Interviewer: The target is a DUF4352 domain-containing protein from Paenibacillus, and the binder is a small designed protein. Here are the starting sequences.
Target: MDAAGETVKEEPSKEAATEPAKEEPKEVSNKPGEKFTLGDWEVVLDSFEFDQKVSADMFSSSADEGNKFLILNYTVTNNGKEAKDFTSIIGGVSMKAIFKEEYEYNYTVTMIDGDLGTGSIKPLATKSGFVVIEVPDSVADSKESLVVKLEDKDKAQITLR
Starting binder: SLELLQAIRDGARDALKDIQKAYFKFKKENPGDPSLPEIVELVDEIAEEIYDFFEYAYEELSQ

Modelled complex:
Amino acid sequence: MDAAGETVKEEPSKEAATEPAKEEPKEVSNKPGEKFTLGDWEVVLDSFEFDQKVSADMFSSSADEGNKFLILNYTVTNNGKEAKDFTSIIGGVSMKAIFKEEYEYNYTVTMIDGDLGTGSIKPLATKSGFVVIEVPDSVADSKESLVVKLEDKDKAQITLR
Amino acid sequence: SLELLQAIRDGARDALKDIQKAYFKFKKENPGDPSLPEIVELVDEIAEEIYDFFEYAYEELSQ
């Protein structure tokens, strides 16, 4: 008769219960203009707008017909020890727009000067630029909720409306 | 011509967008796949070369 010595080893502690609330805190969402940290980044969304295209100098990129670009204008500081892109093409900060808590849209590359998917940012350097997320016109023109979720070493989000 | 450079850049951008879509789909379907870091590294290398080309081309046309 073992005072459950063996079962103690299997303690019901396979519980996710030990950390159920770690992802349950009241969601703290940032607002445009608020500085927040994301991994080694310090981030501010300076402004956002919807437009059919982005342009710099002689070049432009346009959203597909029926879509618009959600243009997210950021100022970011690299507090890490190595140079890195903010979003990069795929290897940087993951960024999605979440519409009505249900539909998600990934960022897209534009290859326009100022796109934060290009160009390394040196340690301790700050850069201003943009990231775009292509969404249908119906999403752009809606008043329903729209949140930007960012992920790198940790997670953050910004409530747009 | 600048129009030609724009057309080539548009083609390169569209290719990179297709690569992004494929990666986002693969990662969503295979979030723990051990090949993801290597794919990211290879894609970033290709993208950097594409950006360097257009940076060079812009300088040549602005001279």
Everything said here about structure or outcome comes from a model's prediction; none of it has been measured in an experiment. The first step is tyrosine 51 to histidine, in the binder's second helix. What does that tyrosine do, and what follows?

Designer: Tyr51 lies against the target's Ile89, Met111 and Thr118. With histidine, the binder is a far poorer predicted binder, so the starting design remains the working design. The model finds no placement it trusts, so new contacts can't be read. A likely reason is that histidine is smaller and more polar than tyrosine, a poor match for Ile89 and Met111.

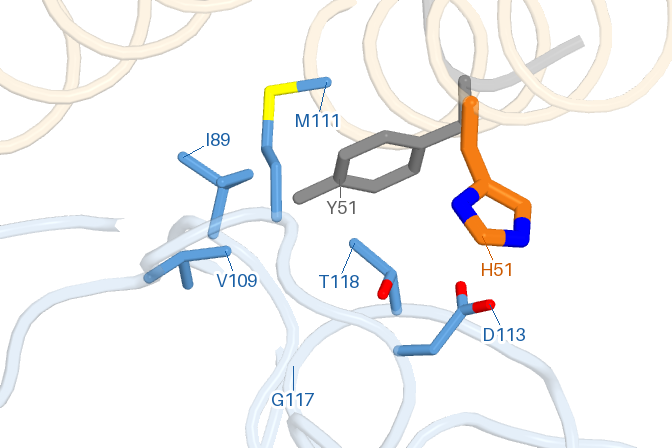
Tyrosine 51 to histidine, with the old side chain in gray, the new one in orange and the target's Ile89, Val109, Met111 and Thr118 among the residues in blue. These views use one predicted model apiece and draw its polar contacts as dashes; the text goes by what most predictions agree on, which may be fewer bonds.

Interviewer: Next is aspartate 10 to glycine, in the first helix.

Designer: Asp10 sits at the rim, only grazing the target's Ser60. The mutation is expected to hurt, and it is set aside. Again the predicted placement is too uncertain to read. So slight a contact doesn't explain the loss; glycine tends to make helices more flexible, which may matter here.

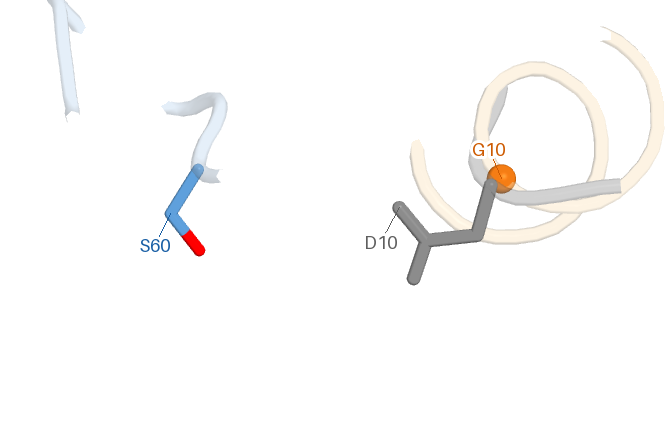
Aspartate 10 to glycine, beside the target's Ser60.

Interviewer: Then tyrosine 58 to phenylalanine, near the end of the second helix. What is at stake?

Designer: Tyr58 rests on the target's Phe59. Removing its hydroxyl makes no real difference to predicted binding, and the working design stays as it is. Phe58 still covers Phe59 and also reaches Met58 of the target. The ring probably supplies most of the contact, with the hydroxyl adding little.

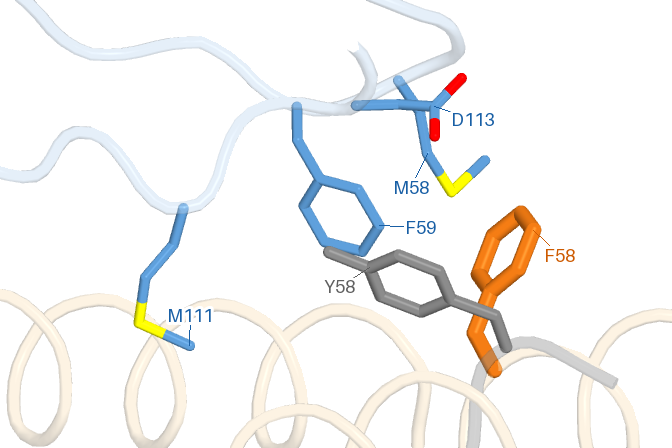
Tyrosine 58 to phenylalanine, with the target's Met58, Phe59, Met111 and Asp113.

Interviewer: At the start of the first helix, leucine 2 becomes phenylalanine.

Designer: Leu2 packs against the target's Met58. The prediction comes out level, so leucine stays. Phe2 meets the same methionine, which suggests that either greasy side chain serves at this edge.

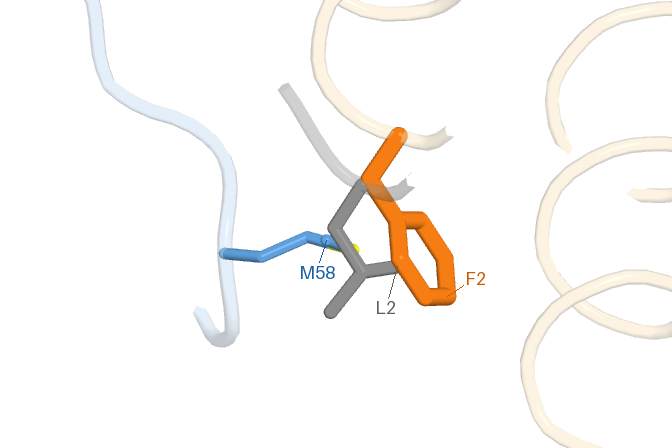
Leucine 2 to phenylalanine, against the target's Met58.

Interviewer: Now aspartate 44 to asparagine, in the second helix.

Designer: Asp44 hydrogen-bonds to the target's Ser88. Swapping it for asparagine is predicted to be neutral, and the mutation isn't kept. Asn44 hydrogen-bonds to the backbone of the target's Ile89 and Ile90 instead, while Lys17, elsewhere on the binder, loses its salt bridge with the target's Glu134. Both side chains are polar and can hydrogen-bond to this loop, which may be why the change costs nothing clear.

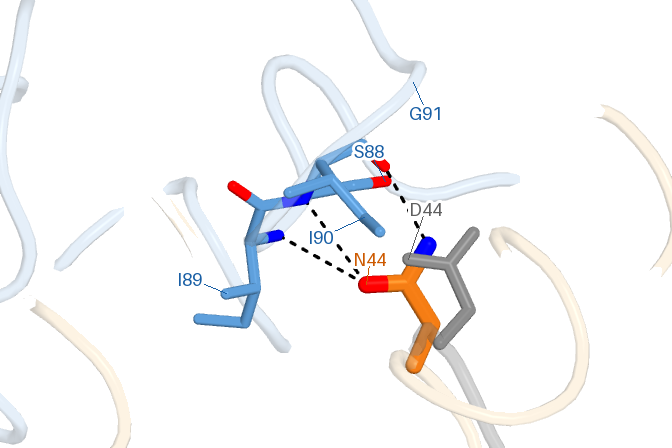
Aspartate 44 to asparagine, facing the target's Ser88, Ile89, Ile90 and Gly91.

Interviewer: The following step is glutamine 6 to glutamate, in the first helix.

Designer: Gln6 lies on the target's Phe59. The predicted strength is about the same, so glutamine remains. Glu6 still lies on Phe59, although the binder's Arg9 gives up a hydrogen bond to the backbone of Ser60. The side chains are close in size, which fits the unchanged packing.

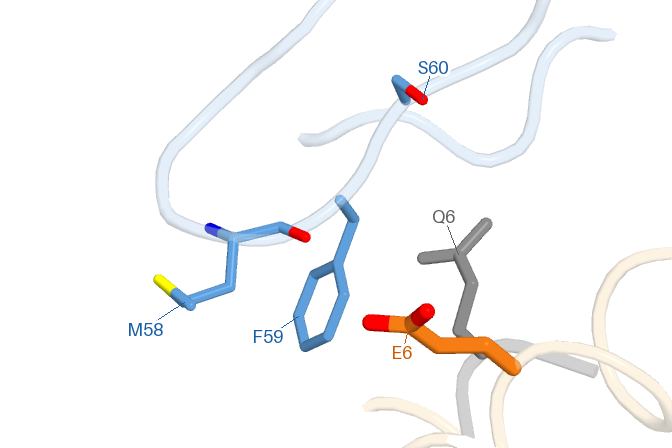
Glutamine 6 to glutamate, near the target's Met58, Phe59 and Ser60.

Interviewer: Two mutations come together next, both in the second helix: valine 40 to isoleucine and alanine 47 to glycine.

Designer: Val40 packs on the target's Ile90, and Ala47 on its neighbour Ile89. The pair is a better predicted binder, and both mutations enter the working design. Ile40 keeps its place on Ile90, Gly47 hardly meets Ile89, and Asp44 now hydrogen-bonds to the backbone of Ile89, Ile90 and Gly91. Isoleucine's extra bulk may help against Ile90, but the two changes are never separated, so neither can take the credit.

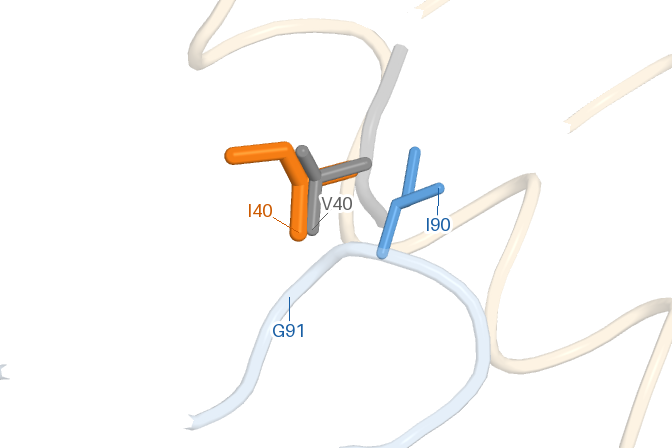
Valine 40 to isoleucine, against the target's Ile90 and Gly91.

Interviewer: Back to position 51, this time tyrosine to phenylalanine.

Designer: In the current working design, Tyr51 touches the target's Val109, Met111 and Thr118. Phenylalanine brings no clear change, and tyrosine stays. Phe51 holds on to Met111 and Thr118 but not Val109. Unlike histidine, it keeps a large, greasy ring, which may be what this spot needs.

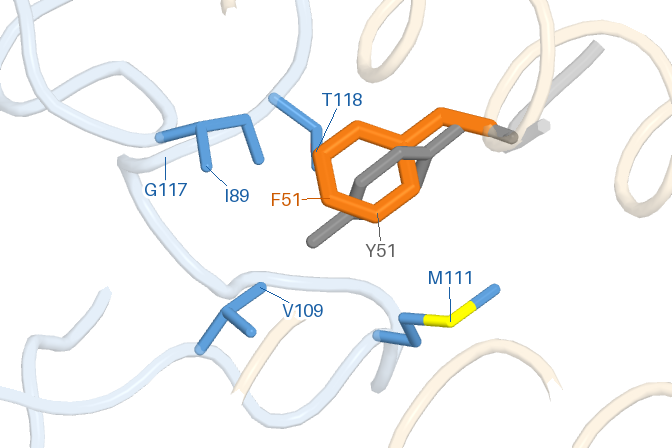
Tyrosine 51 to phenylalanine, with the target's Ile89, Val109, Met111 and Thr118 among those drawn.

Interviewer: Another pair: tyrosine 23 to leucine in the first helix, and tyrosine 51 to asparagine in the second.

Designer: Tyr23 covers the target's Ile90, while Tyr51 has the contacts just described. Together the mutations bring a large predicted loss, and the working design is unchanged. No dependable placement emerges. Asparagine is small and polar where an aromatic ring meets Met111, so it is a plausible culprit, but the pair can't be untangled.

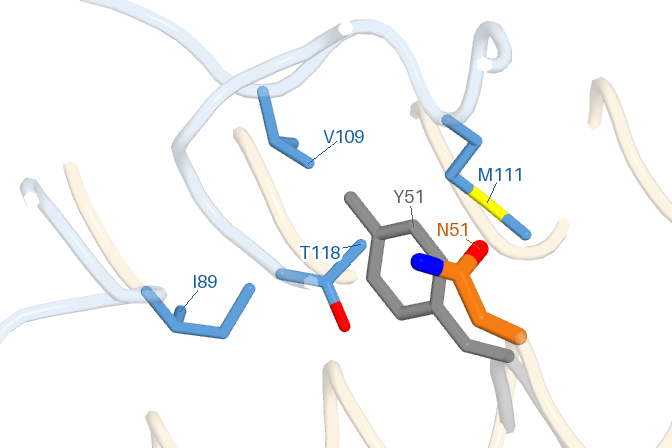
Tyrosine 51 to asparagine, laid onto the earlier design's pose, with the target's Ile89, Val109, Met111 and Thr118.

Interviewer: Position 23 returns alone, as tyrosine to valine.

Designer: Tyr23 is the ring on the target's Ile90. Valine gives a predicted gain and is carried forward. Val23 still packs on Ile90, and the binder's Gln20 now leans on Ile90 too, giving up its packing on Val109. Perhaps the smaller, fully greasy side chain suits isoleucine better and leaves room for Gln20.

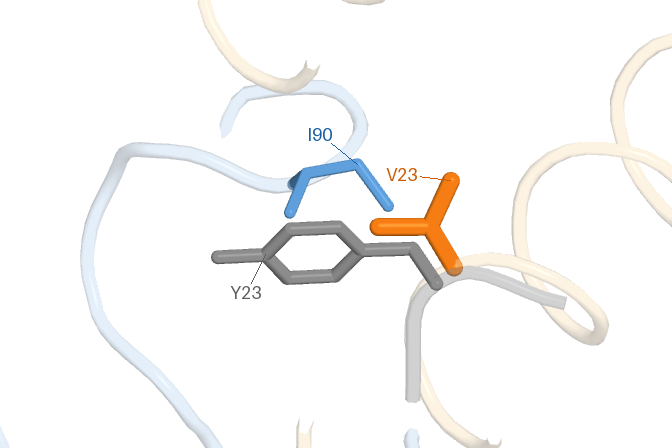
Tyrosine 23 to valine, against the target's Ile90.

Interviewer: Now aspartate 44 to threonine with phenylalanine 54 to valine, both in the second helix.

Designer: Asp44 hydrogen-bonds to the backbone of the target's Ile89, Ile90 and Gly91; Phe54 packs on Met111. The double mutant is a far poorer predicted binder and is dropped. The model can't place it with confidence. Valine offers less surface to Met111 than phenylalanine does, which may contribute, but the loss can't be divided between the two.

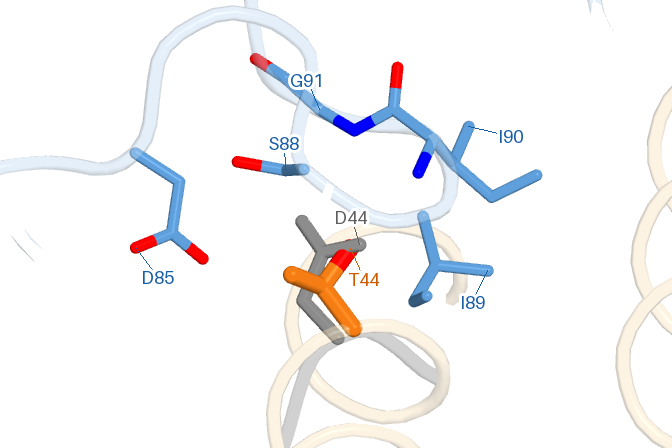
Aspartate 44 to threonine, laid onto the earlier design's pose, near the target's Asp85, Ser88, Ile89, Ile90 and Gly91.

Interviewer: Two changes in the first helix: arginine 13 to glutamate and lysine 28 to isoleucine.

Designer: Arg13 hydrogen-bonds to the backbone of the target's Ser60 and packs on Ser61, Thr110 and Met111. Lys28 forms a salt bridge with the target's Glu104. The pair is expected to hurt, so both original residues stay. Glu13 finds hydrogen bonds to Ser61 and to the backbone of Met111, but Ile28 has no lasting contact, and Lys17 loses its salt bridge with Glu134. Losing positive charge beside an acidic target is a likely cause, though the shares of the two mutations are unknown.

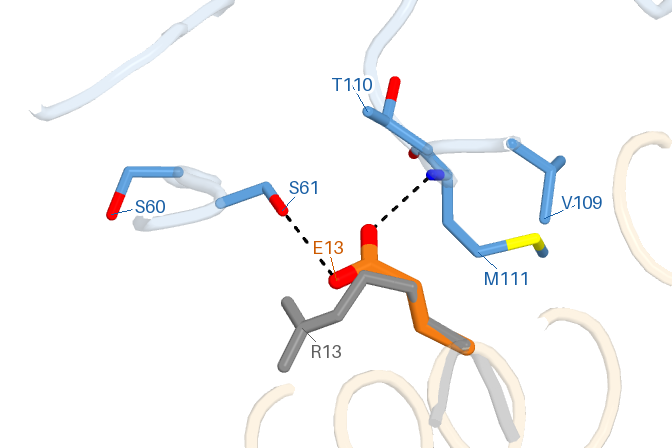
Arginine 13 to glutamate, with the target's Ser60, Ser61, Val109, Thr110 and Met111.

Interviewer: Next, arginine 9 to lysine in the first helix, with phenylalanine 54 to tyrosine in the second.

Designer: Arg9 packs on the target's Phe59 and Met111 and hydrogen-bonds to the backbone of Met111, which Phe54 also covers. The prediction drops sharply, and neither mutation is kept. With no reliable placement, the contacts can't say why. Both swaps look mild, and which one does the damage is open.

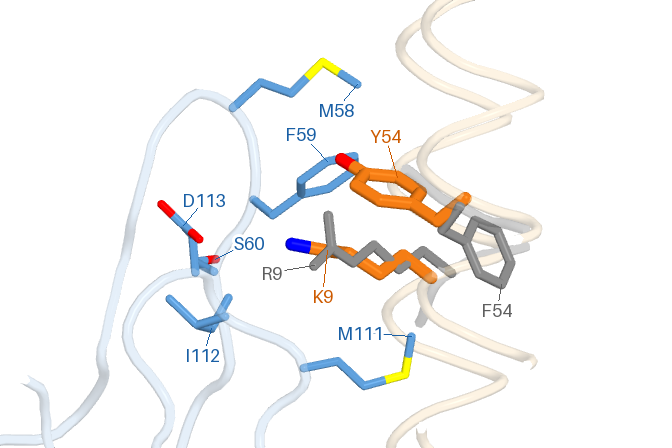
Arginine 9 to lysine and phenylalanine 54 to tyrosine, laid onto the earlier design's pose, with the target's Phe59, Ser60 and Met111 among those drawn.

Interviewer: Position 58 again, now tyrosine to lysine.

Designer: Tyr58 packs on the target's Met58 and Phe59. Lysine is a better predicted binder and joins the working design. Lys58 keeps both of those contacts and adds salt bridges with the target's Asp57 and Asp113. Positive charge between two aspartates is the likely benefit, and one that phenylalanine could not offer.

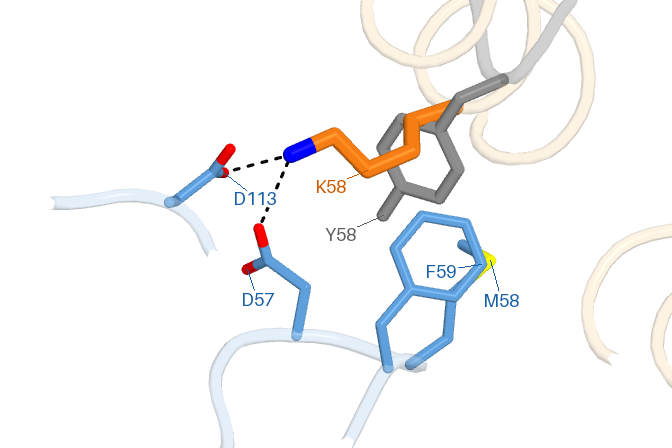
Tyrosine 58 to lysine, with the target's Asp57, Met58, Phe59 and Asp113.

Interviewer: A pair in the second helix follows: glutamate 48 to lysine and tyrosine 51 to phenylalanine.

Designer: Glu48 sits uncomfortably near the target's Asp85, a like charge, though it also touches Thr118 and hydrogen-bonds to the backbone of Gly119. Tyr51 now packs on Thr118. Together the mutations give a predicted gain, and both are carried forward. Lys48 forms a salt bridge with Asp85, and Phe51 packs on Met111, Asp113 and Thr118, while Lys58 loses its salt bridge with Asp113. Turning a repulsion into an attraction is the natural explanation, but lysine 48 is never tried alone. Phenylalanine 51 alone is neutral in an earlier working design.

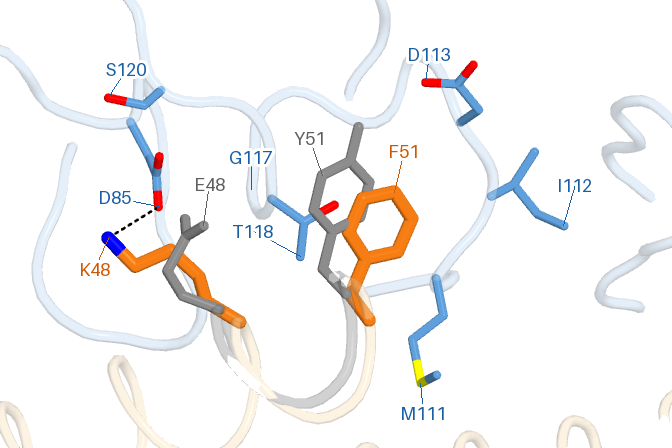
Tyrosine 51 to phenylalanine and glutamate 48 to lysine, with the target's Asp85, Met111, Asp113 and Thr118 among those drawn.

Interviewer: Then glutamine 6 to tyrosine in the first helix, with aspartate 44 to threonine in the second.

Designer: Gln6 packs on the target's Phe59 and hydrogen-bonds to the backbone of Met58; Asp44 holds the backbone of Ile89, Ile90 and Gly91. The combination brings a large predicted loss and goes no further. The model offers no pose worth reading. Tyrosine is much bulkier than glutamine, and threonine lacks aspartate's charge, so either could be to blame.

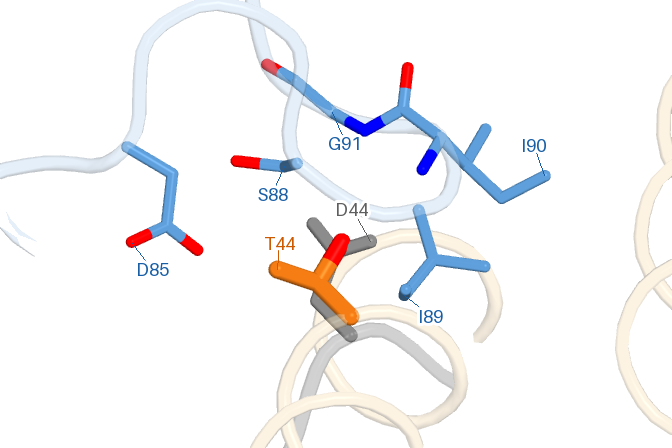
Aspartate 44 to threonine, laid onto the earlier design's pose, with the target's Asp85, Ser88, Ile89, Ile90 and Gly91.

Interviewer: What about lysine 58 to serine?

Designer: Lys58 packs on the target's Asp57, Met58 and Phe59 and has a salt bridge with Asp57. Serine is a poorer predicted binder, so lysine stays. Ser58 still touches Met58 and Phe59, but the salt bridge is gone, the probable reason for the drop.

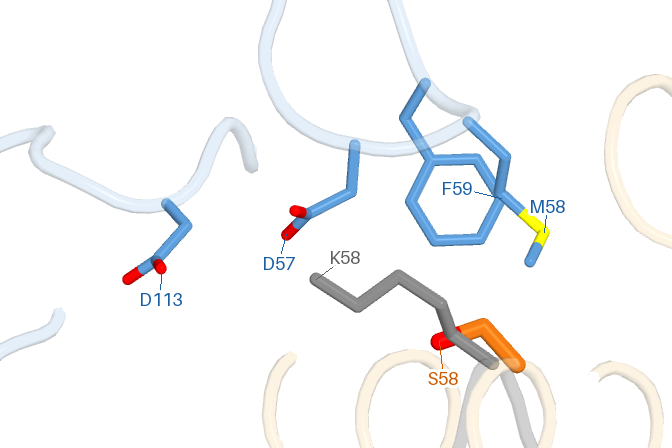
Lysine 58 to serine, with the target's Asp57, Met58, Phe59 and Asp113.

Interviewer: And lysine 58 to leucine?

Designer: The same lysine contacts are at stake. Leucine, too, is expected to hurt, and the working design stands. Leu58 packs on all three residues, Asp57, Met58 and Phe59, yet can't form the salt bridge. That points to charge, not just coverage, though Arg13 also shifts its hydrogen bonds in both variants.

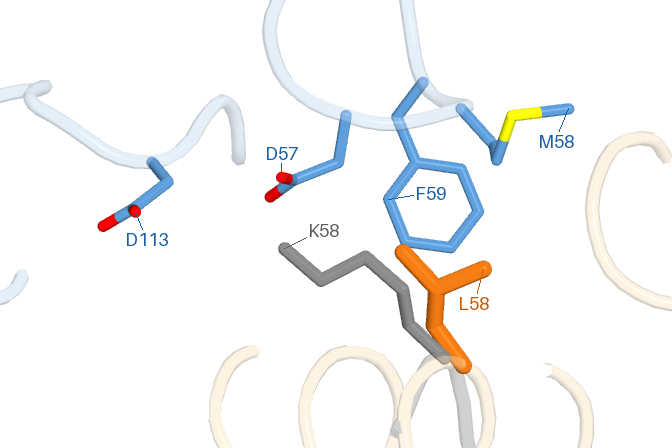
Lysine 58 to leucine, with the target's Asp57, Met58, Phe59 and Asp113.

Interviewer: Which design is the best overall?

Designer: The one carrying valine 23, isoleucine 40, glycine 47, lysine 48, phenylalanine 51 and lysine 58. It is a far better predicted binder than the start.
Final binder: SLELLQAIRDGARDALKDIQKAVFKFKKENPGDPSLPEIIELVDEIGKEIFDFFEYAKEELSQ

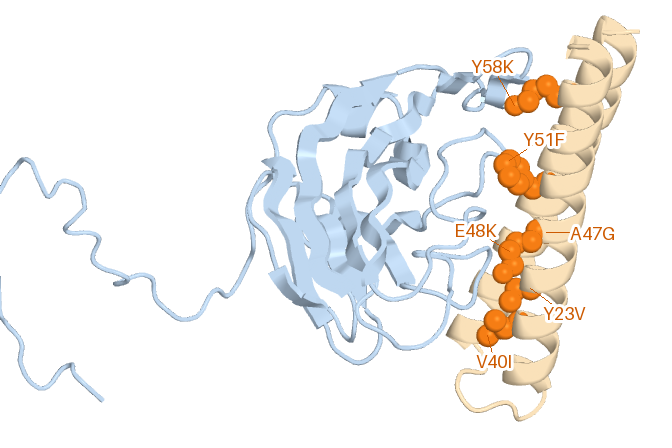
The whole final complex, with the target in pale blue, the binder in pale orange and the side chains that differ from the start as orange spheres.

Interviewer: So what does this target want from a binder?

Designer: The predictions favor greasy side chains facing the target's Ile89 and Ile90: valine at 23, and probably isoleucine at 40, though that one arrives with glycine 47. Near Met111 and Thr118, position 51 wants a large aromatic ring; histidine there is predicted to be very costly, and asparagine is suspect. Phe54 also covers Met111, and both variants that replace it fare badly, but always alongside another mutation.

Around the rim, the target's acidic residues call for positive charge. Lysine 58 has the clearest support, since tyrosine, serine and leucine all do less well there. Lysine 48 opposite Asp85 follows the same logic, less certainly. Arg13 and Lys28 are best left alone, because replacing them together is expected to hurt.

At 44, aspartate or asparagine can hydrogen-bond to the loop from Ser88 to Gly91; threonine appears only in pairs with large predicted losses, so it is a risk, not a proven fault. Positions 2 and 6 tolerate the similar residues tried alone. Above all, the predictions advise against small polar side chains over the greasy centre, negative charge beside the target's acids, and glycine at 10, even though its contacts don't explain why.